Engineer: The binder covers a mostly helical patch on its target, a ribosomal protein L7Ae/L30e/S12e/Gadd45 domain-containing protein from Eubacteriales, or possibly one domain of it. The binder is a nanobody, numbered sequentially along its chain.

The target sequence: MKNPKIDAYIGFAARSRNCLGGFTGVEGAIKSKKAKLVIGDVLLKENTREKLQRMCQMHGVPIIYLEEPGSAAGKHNNLCLAILDHGLAQAIRKAYEAQGVKHDGKDR

The starting nanobody: QVQLAESGGGLVQPGGSLRLSCSASGGIFDFIDMGWYRQAPGKQRELVASILMSNPSLTNYADSVKGRFTISRDNVEKRVYLEMNNLKPEDTAVYYCNAYRDGTDYWGQGTQVTVSS

The two are predicted to dock like this:
């Protein structure tokens, strides 16, 4: 489900140097405690998604899943992002929860 | 065509204050974000502050200006301001207004800010 509000927040994060893309960059941001929110593409393969979820759990970083988050960041081939600013991370999470996408394993 | 115009630059003493203003004209303005960049001689242009036009509580600042500079926009969404307080010599630069829409950056002509004893 695309949300133009969330896409604008992600684009703003990228333009203000508060967004890293790609697994290596996201992993580094998680391990260094810079990541305030991780965003995975809904198309992530199961094993990659599980790795990403485990890293987020280990380091206490929230994670959500969106359609084409890399595109919103101008990072078309990236299937995961790290948001580095707390305020932007909170705004994205709030907008995500407001659209009612909360159930594990259900997306409709 | 979109034109951005900066105003409010000038010469001030260290510790002084200035307020920059940027207005947009010449087109339909549905910008995603706006901001201020600066460029000192021999250096690359750097982001100073930016604001999301649809949610102006979402702002970003360079570390070197946090707590001293404030970006804001007016109620009609056509103008942004940069309030610069406790100015330092390292803030000396040409300041450029930036606006962004649909993958395109728009730039003003720049206004000189000089902080000198």
């Amino acid at each position: 489900m695309k949300n133009p509000k969330i896409d604008a927040y992600i684009g703003f994060a990228a333009r203000s140097r508060n967004c890293l893309g790609g697994f290596t960059g996201v992993e580094g941001a998680i391990k260094s405690k810079k990541a305030k929110l991780v965003i995975g593409d809904v198309l992530l393969k199961e094993n990659t998604r599980e790795k990403l979820q485990r890293m987020c759990q280990m380091h206490g970083v929230p994670i959500i899943y969106l359609e084409e988050p890399g595109s919103a960041a101008g990072k078309h081939n990236n299937l995961c992002l790290a948001i580095l600013d707390h305020g932007l991370a909170q705004a994205i999470r709030k907008a995500y929860e407001a659209q009612g996408v909360k159930h594990d394993g259900k997306d409709r | 065509q979109v034109q951005l115009a900066e105003s409010g630059g000038g010469l001030v003493q260290p510790g002084g204050s200035l307020r920059l203003s940027c207005s947009a004209s010449g087109g339909i303005f549905d910008f995603i974000d706006m901001g201020w960049y600066r460029q000192a001689p021999g250096k690359q242009r750097e982001l100073v502050a930016s604001i999301l036009m649809s949610n102006p509580s979402l702002t970003n600042y360079a570390d070197s200006v946090k707590g001293r500079f404030t970006i804001s926009r007016d109620n009609v969404e056509k103008r942004v301001y940069l309030e610069m307080n406790n100015l330092k010599p390292e803030d000396t630069a040409v300041y450029y207004c930036n606006a962004y829409r649909d993958g395109t950056d728009y730039w003003g002509q720049g206004t000189q800010v000089t902080v000198s004893s």

Analyst: Every structure and binding effect here is computed rather than measured. At the outset, the binder's CDR2 lies against the target's Tyr9, Phe12, Leu88 and Ala91, while CDR1 and CDR3 meet the target's Arg15.

Engineer: If D33E + L58A + T59N were the only difference from the starting design, would predicted binding stay the same?

Analyst: No, it would fall sharply. The binder's Asp33 forms a salt bridge with the target's Arg15, Leu58 rests against the target's Tyr9, Leu88 and Ala91, and Thr59 grazes Phe12. The variant has no reliable placement, and the three mutations cannot be separated.

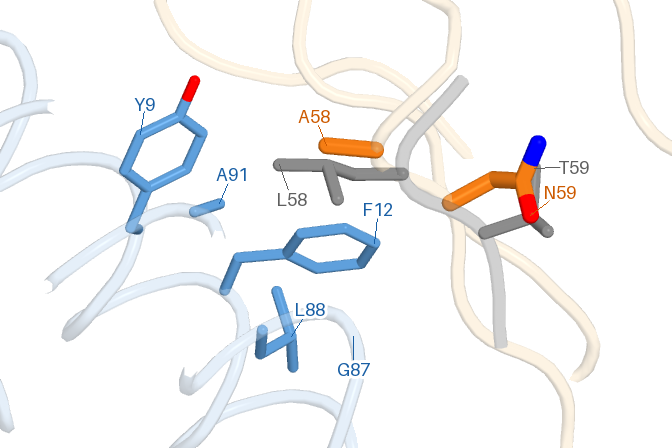
L58A + T59N near the target's Tyr9, Phe12 and Leu88, with old side chains gray, new ones orange and target residues blue. These views use one predicted model apiece and draw its polar contacts as dashes; the discussion ignores those that don't recur across predictions.

Engineer: In what direction, if any, would D33E alone move predicted binding?

Analyst: Far downward, leaving the binding mode uncertain. Asp33, in CDR1, touches the target's Phe12 as well as Arg15. Glutamate keeps the charge but adds a methylene, so reach probably matters here.

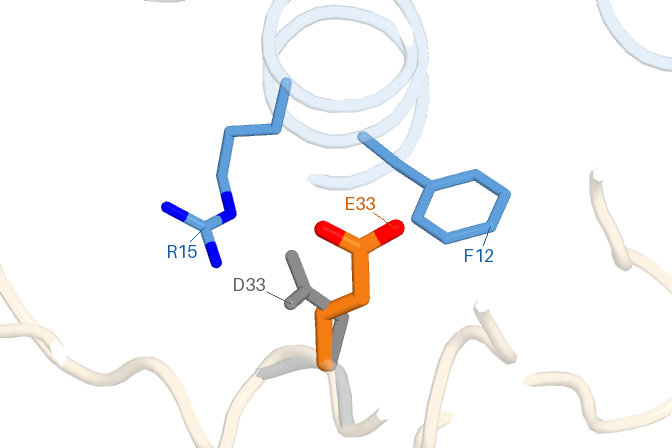
D33E beside the target's Phe12 and Arg15.

Engineer: Categorise I51V + L52F + L58M as predicted: affinity-enhancing, affinity-reducing or affinity-neutral.

Analyst: Strongly affinity-reducing in the prediction, with no dependable pose. In CDR2, Ile51 only brushes the target's Phe12, but Leu52 fits against Tyr9 and Phe12, and Leu58 adjoins it. All three replacements are hydrophobic, which suggests that shape counts too.

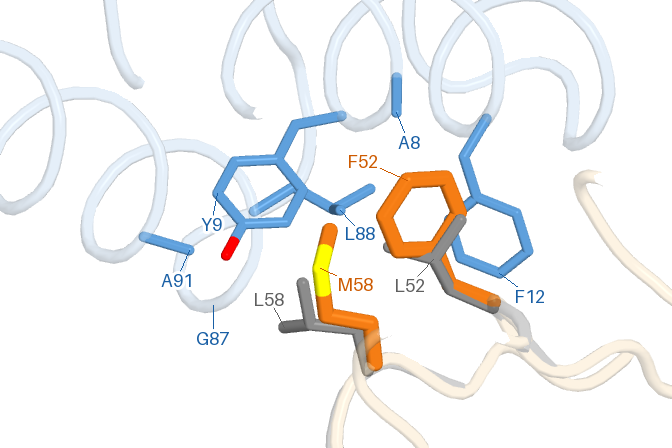
L52F + L58M among the target's Tyr9, Phe12 and Leu88.

Engineer: True or false: with L58I + D102R, the nanobody is predicted to bind less well than the running best.

Analyst: False; it is predicted to bind about as well. Ile58 keeps the target's Leu88 and trades Tyr9 and Ala91 for Phe12, which the binder's Asn60 now also touches. Position 102, in CDR3, makes no lasting contact with either charge. Neither mutation is kept.

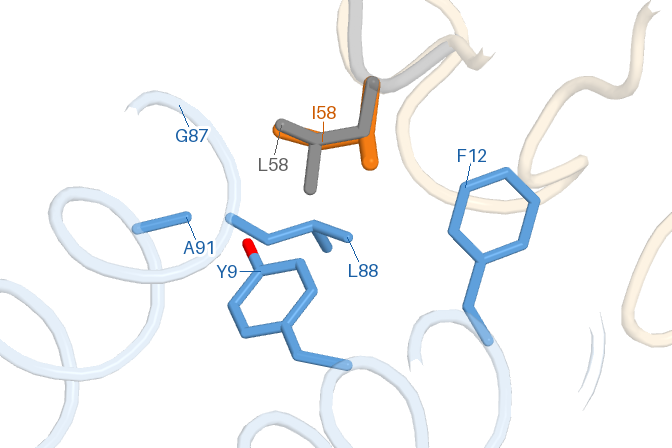
L58I near the target's Tyr9, Phe12, Leu88 and Ala91.

Engineer: Choose one label for the predicted effect of I32H + S54I: beneficial, detrimental or neutral.

Analyst: Beneficial, by a wide margin, and this becomes the running best. Neither original residue holds a steady contact. Now His32, in CDR1, hydrogen-bonds to the backbone of the target's Ala8 and lies over Ala8, Gly11 and Phe12, while Ile54, in CDR2, also meets Ala8. Small target side chains plausibly leave room for a ring to reach the helix backbone, though the two mutations share the credit.

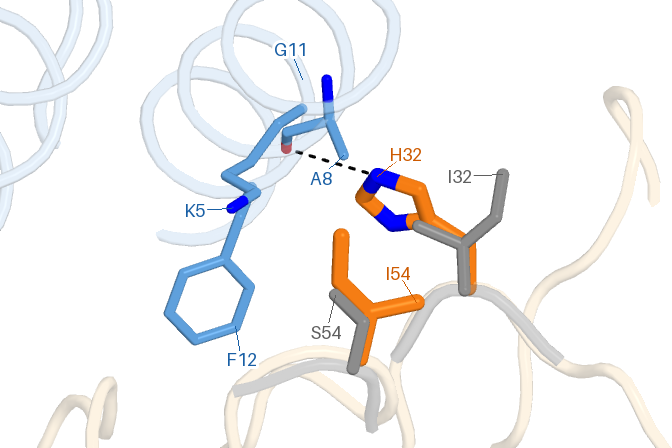
I32H + S54I by the target's Ala8, Gly11 and Phe12.

Engineer: Is the L58S variant predicted to bind more tightly than the running best?

Analyst: No, far less tightly, and its position on the target is unresolved. Small, polar serine presumably cannot replace leucine's hydrophobic contact with the target's Tyr9, Leu88 and Ala91.

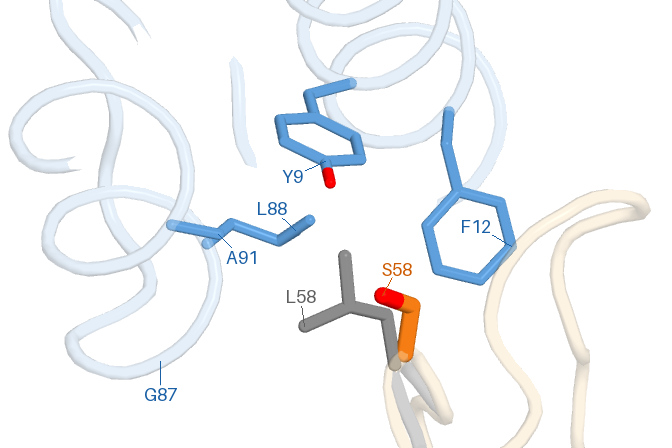
L58S facing the target's Tyr9, Leu88 and Ala91.

Engineer: With F29S as the only difference, would predicted binding remain the same?

Analyst: No, it would increase, so Ser29 joins the running best. Neither phenylalanine nor serine at this CDR1 position consistently touches the target, so the contacts do not explain the gain.

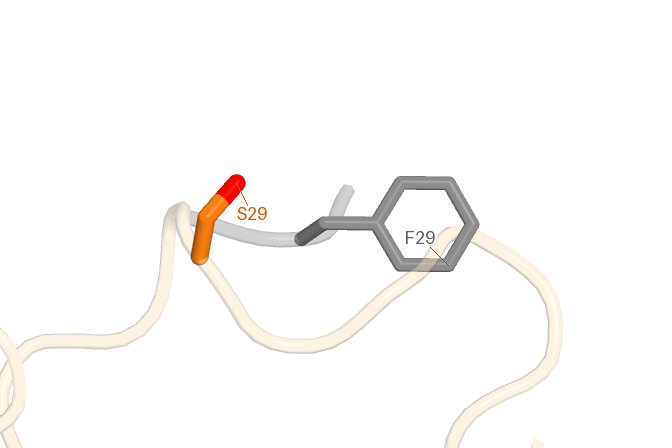
F29S, with no target residue close enough to draw.

Engineer: Which way, if any, would L58I on its own move predicted binding?

Analyst: It stays about level, and Leu58 remains. Isoleucine keeps the target's Tyr9 and Leu88 and exchanges Ala91 for Phe12, which the binder's Asn60 also reaches. Either branched hydrophobic side chain seems to suit this spot.

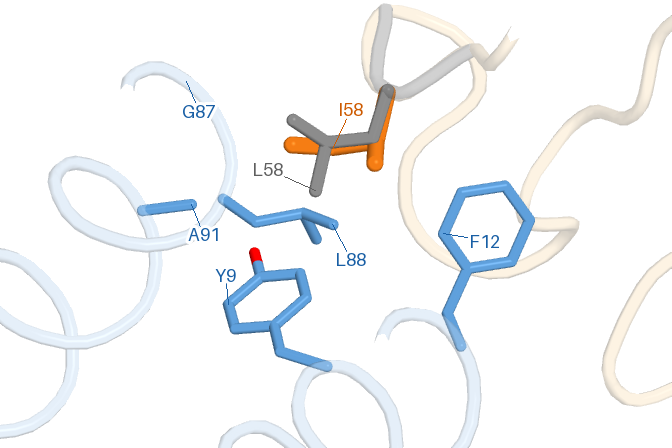
L58I beside the target's Tyr9, Phe12 and Leu88.

Engineer: Is D33E + L52F + Y100Q expected to enhance affinity, reduce it or be neutral?

Analyst: It is expected to reduce it greatly, and no trustworthy complex emerges. The binder's Asp33 and CDR3 residue Tyr100 both contact the target's Arg15, while Leu52 meets Tyr9 and Phe12. D33E was costly alone, so this says little about the other two.

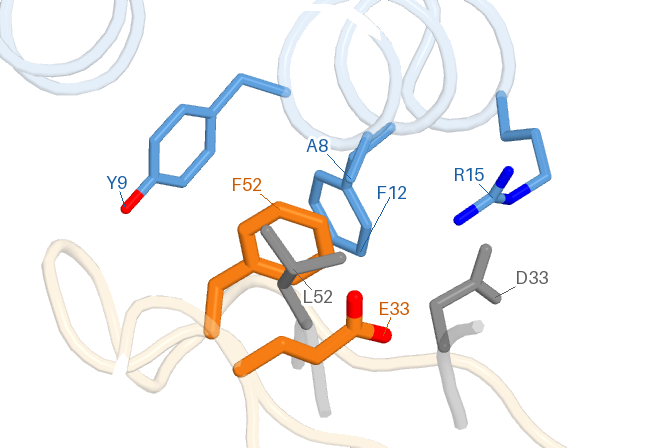
D33E + L52F near the target's Tyr9, Phe12 and Arg15.

Engineer: True or false: M53I + N55D + L58I leaves predicted binding weaker than that of the running best.

Analyst: False; predicted binding improves, and all three CDR2 mutations carry forward. Asp55 keeps the hydrogen bond Asn55 makes to the target's Tyr9 and also nestles against that residue. Ile58 again touches Tyr9, Phe12 and Leu88, while position 53 stays off the interface. The binder's Leu52 gains Ala8 and Asn60 gains Phe12, although hydrogen bonds from Asn60 to the target's Asn18 and from Asn98 to Arg15 disappear. L58I alone was neutral, so the gain probably needs at least one of the other two.

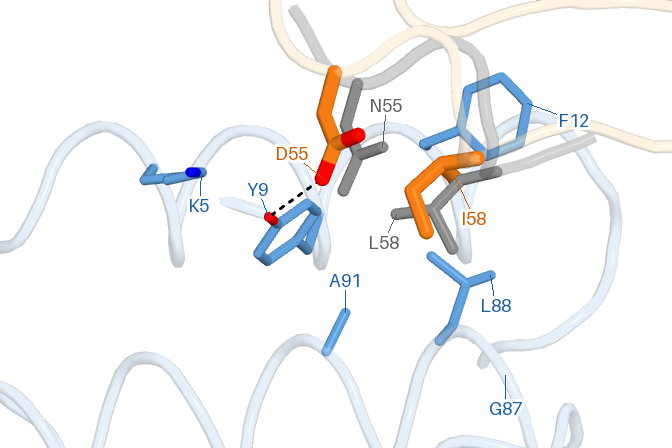
N55D + L58I around the target's Tyr9, Phe12 and Leu88.

Engineer: Which label fits the prediction for I51Y + L52T: beneficial, detrimental or neutral?

Analyst: Heavily detrimental. Leu52 spans the target's Ala8, Tyr9 and Phe12, whereas threonine reaches only Phe12. Tyr51, like isoleucine, just skims Phe12. The binder's His32 loses Gly11 and Asn60 loses Phe12, and a few contacts gained elsewhere do not compensate. Lost hydrophobic coverage at 52 is a likely cause, but the bulk of Tyr51 could contribute.

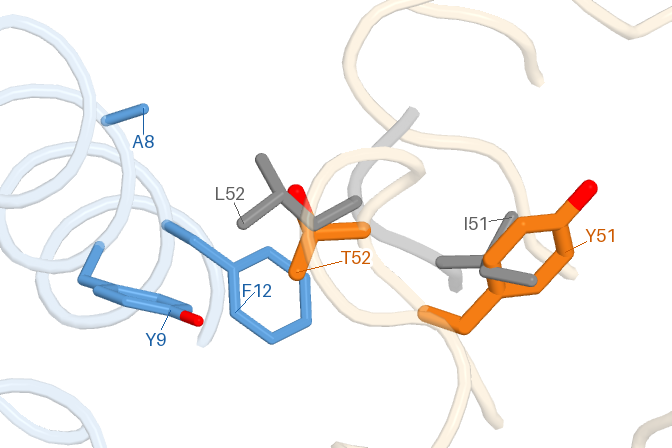
I51Y + L52T beside the target's Ala8, Tyr9 and Phe12.

Engineer: Would S50F + I58E + T59M be expected to bind more tightly than the running best?

Analyst: No, the expectation is much weaker binding, with no settled orientation. The binder's Ser50 sits against the target's Phe12, where a phenyl ring may not fit, and Glu58 would bring a charge into the hydrophobic site at Tyr9, Phe12 and Leu88. Thr59 is peripheral. No one mutation can be singled out.

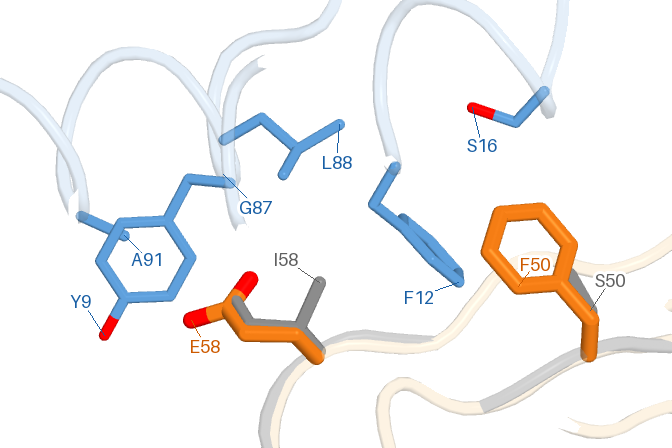
S50F + I58E near the target's Tyr9, Phe12 and Leu88.

Engineer: If D33R + D55K + Y100H were the only difference, would predicted binding hold steady?

Analyst: No, it would drop steeply, and the pose becomes unreliable. Arg33 would put a positive charge beside the target's Arg15, replacing a salt bridge with likely repulsion. The binder also gives up Asp55, which bonds to Tyr9, and the Tyr100 ring against Arg15.

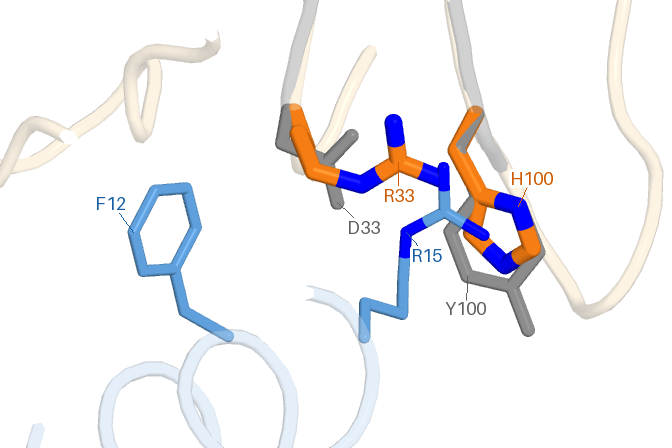
D33R + Y100H by the target's Phe12 and Arg15.

Engineer: In what direction, if any, would T59R shift predicted binding?

Analyst: It hardly moves, and Thr59 stays. Both side chains have only glancing contact with the target's Phe12, which may be why this CDR2 position accepts a long, charged residue.

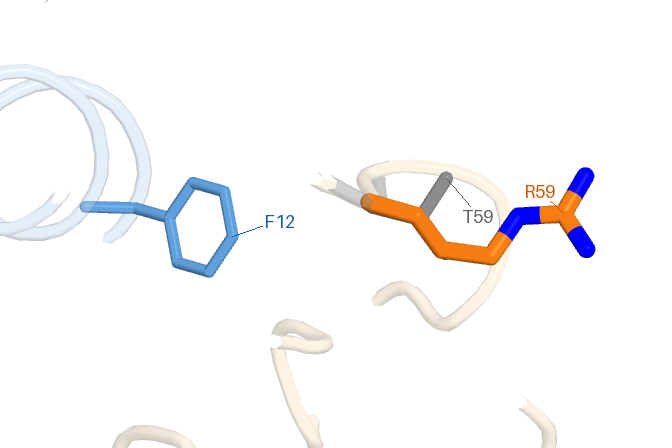
T59R near the target's Phe12.

Engineer: How would you categorise the predicted effect of D33E + T59I + Y100W on affinity?

Analyst: Markedly affinity-reducing, as modelled. Yet Glu33 retains contact with the target's Phe12 and the salt bridge to Arg15, Trp100 still lies against Arg15, and Ile59 remains marginal. The contacts do not account for the drop, though it agrees with the earlier result for D33E alone.

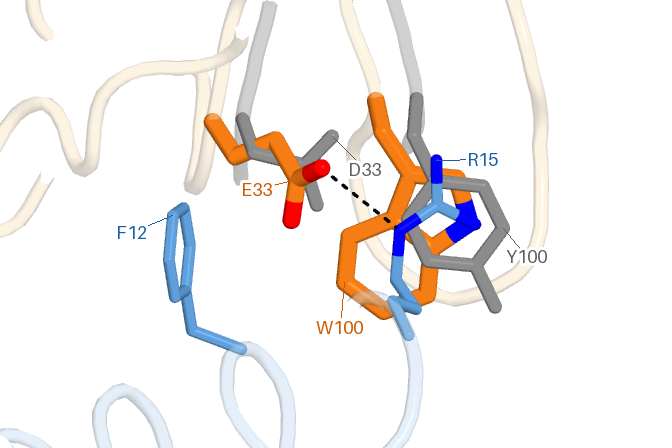
D33E + Y100W around the target's Phe12 and Arg15.

Engineer: True or false: with H32L + I54M + D55Y, predicted binding falls short of the running best.

Analyst: True, far short. Leu32 touches only the target's Ala8, losing Gly11, Phe12 and the backbone hydrogen bond, which its side chain cannot make. Met54 lets go of Lys5 and Ala8. Tyr55 covers Lys5, Ala8 and Tyr9 but loses the hydrogen bond to Tyr9. The added bulk apparently does not make up for these combined losses.

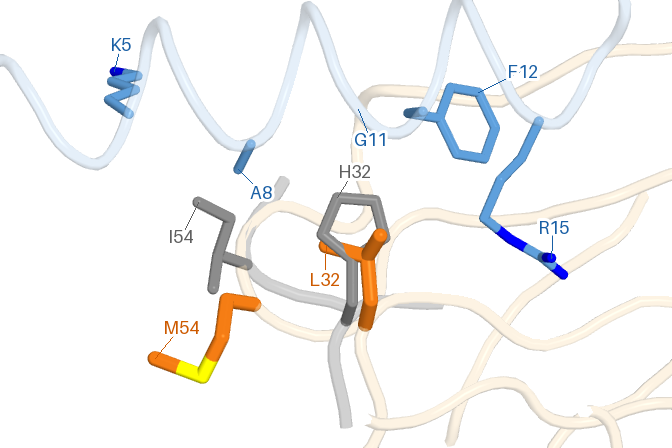
H32L + I54M near the target's Lys5, Ala8, Gly11 and Phe12.

Engineer: Is D33P + Y100K predicted to be beneficial, detrimental or neutral?

Analyst: Severely detrimental, with no convincing fit to the target. Proline removes the acid that pairs with the target's Arg15 and may distort CDR1. Lysine replaces an aromatic neighbour of Arg15 with a like charge. Either could be responsible.

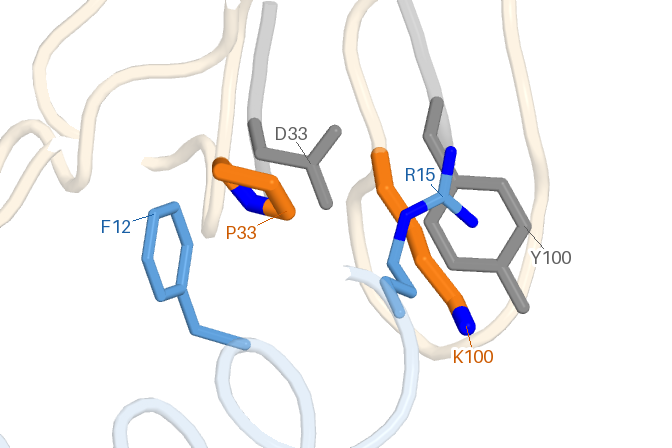
D33P + Y100K beside the target's Phe12 and Arg15.

Engineer: Does the prediction have D33A binding more tightly than the running best?

Analyst: No, much less tightly, and where it sits is unclear. Alanine cannot form the salt bridge to the target's Arg15. Since glutamate alone also fares badly, the position seems to need both aspartate's charge and its short reach.

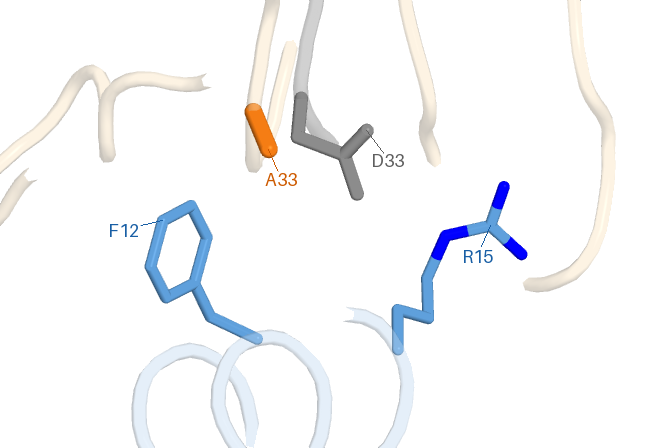
D33A facing the target's Phe12 and Arg15.

Engineer: If D55W were the only difference, would predicted binding be unchanged?

Analyst: No, it would decrease substantially. Trp55 gives up both the hydrogen bond and the close contact with the target's Tyr9, making a backbone hydrogen bond with Lys5 instead. The binder's Leu52 and Ile54 lose Ala8, although Asn60 regains its bond to Asn18. The large ring probably displaces CDR2 where compact asparagine or aspartate fits.

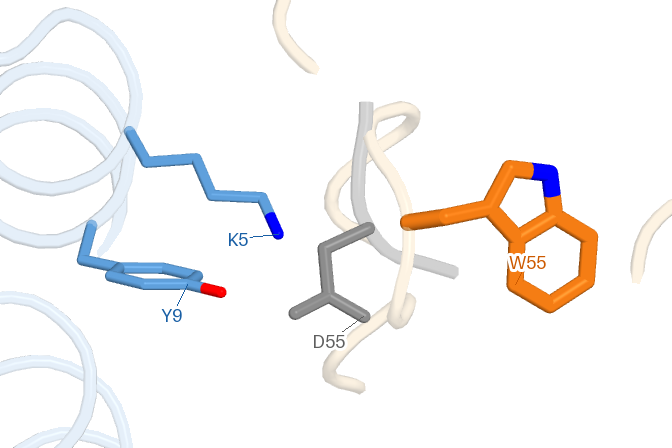
D55W near the target's Lys5 and Tyr9.

Engineer: Which design comes out best overall?

Analyst: The one carrying F29S + I32H + M53I + S54I + N55D + L58I. It is predicted to bind far better than the start, with a confidently modelled interface.

Its sequence: QVQLAESGGGLVQPGGSLRLSCSASGGISDFHDMGWYRQAPGKQRELVASILIIDPSITNYADSVKGRFTISRDNVEKRVYLEMNNLKPEDTAVYYCNAYRDGTDYWGQGTQVTVSS

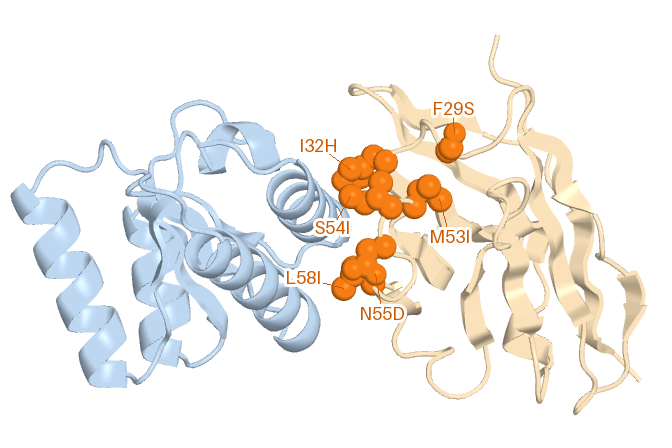
The final complex, with the target pale blue, the binder pale orange and side chains that differ from the start as orange spheres.

Engineer: What does this target want from a binder?

Analyst: The predictions favor a short acid at binder position 33, paired with the target's Arg15, which Tyr100 and a second salt bridge from Asp105 also engage. They favor branched hydrophobic residues across the target's Ala8, Tyr9, Phe12 and Leu88: leucine at 52, isoleucine at 54, and leucine or isoleucine at 58. Histidine at 32, introduced together with Ile54, reaches the Ala8 backbone, and a compact polar residue at 55 hydrogen-bonds to Tyr9. Ser50 and Asn60 complete the cover of Phe12, and Ser29 is preferred without an evident contact.

The predictions argue most clearly against lengthening or neutralising Asp33, serine at 58 and tryptophan at 55. Positive charges beside Arg15, bulk at 50 and replacements for Leu52 also look unfavorable, though those appear only alongside other mutations.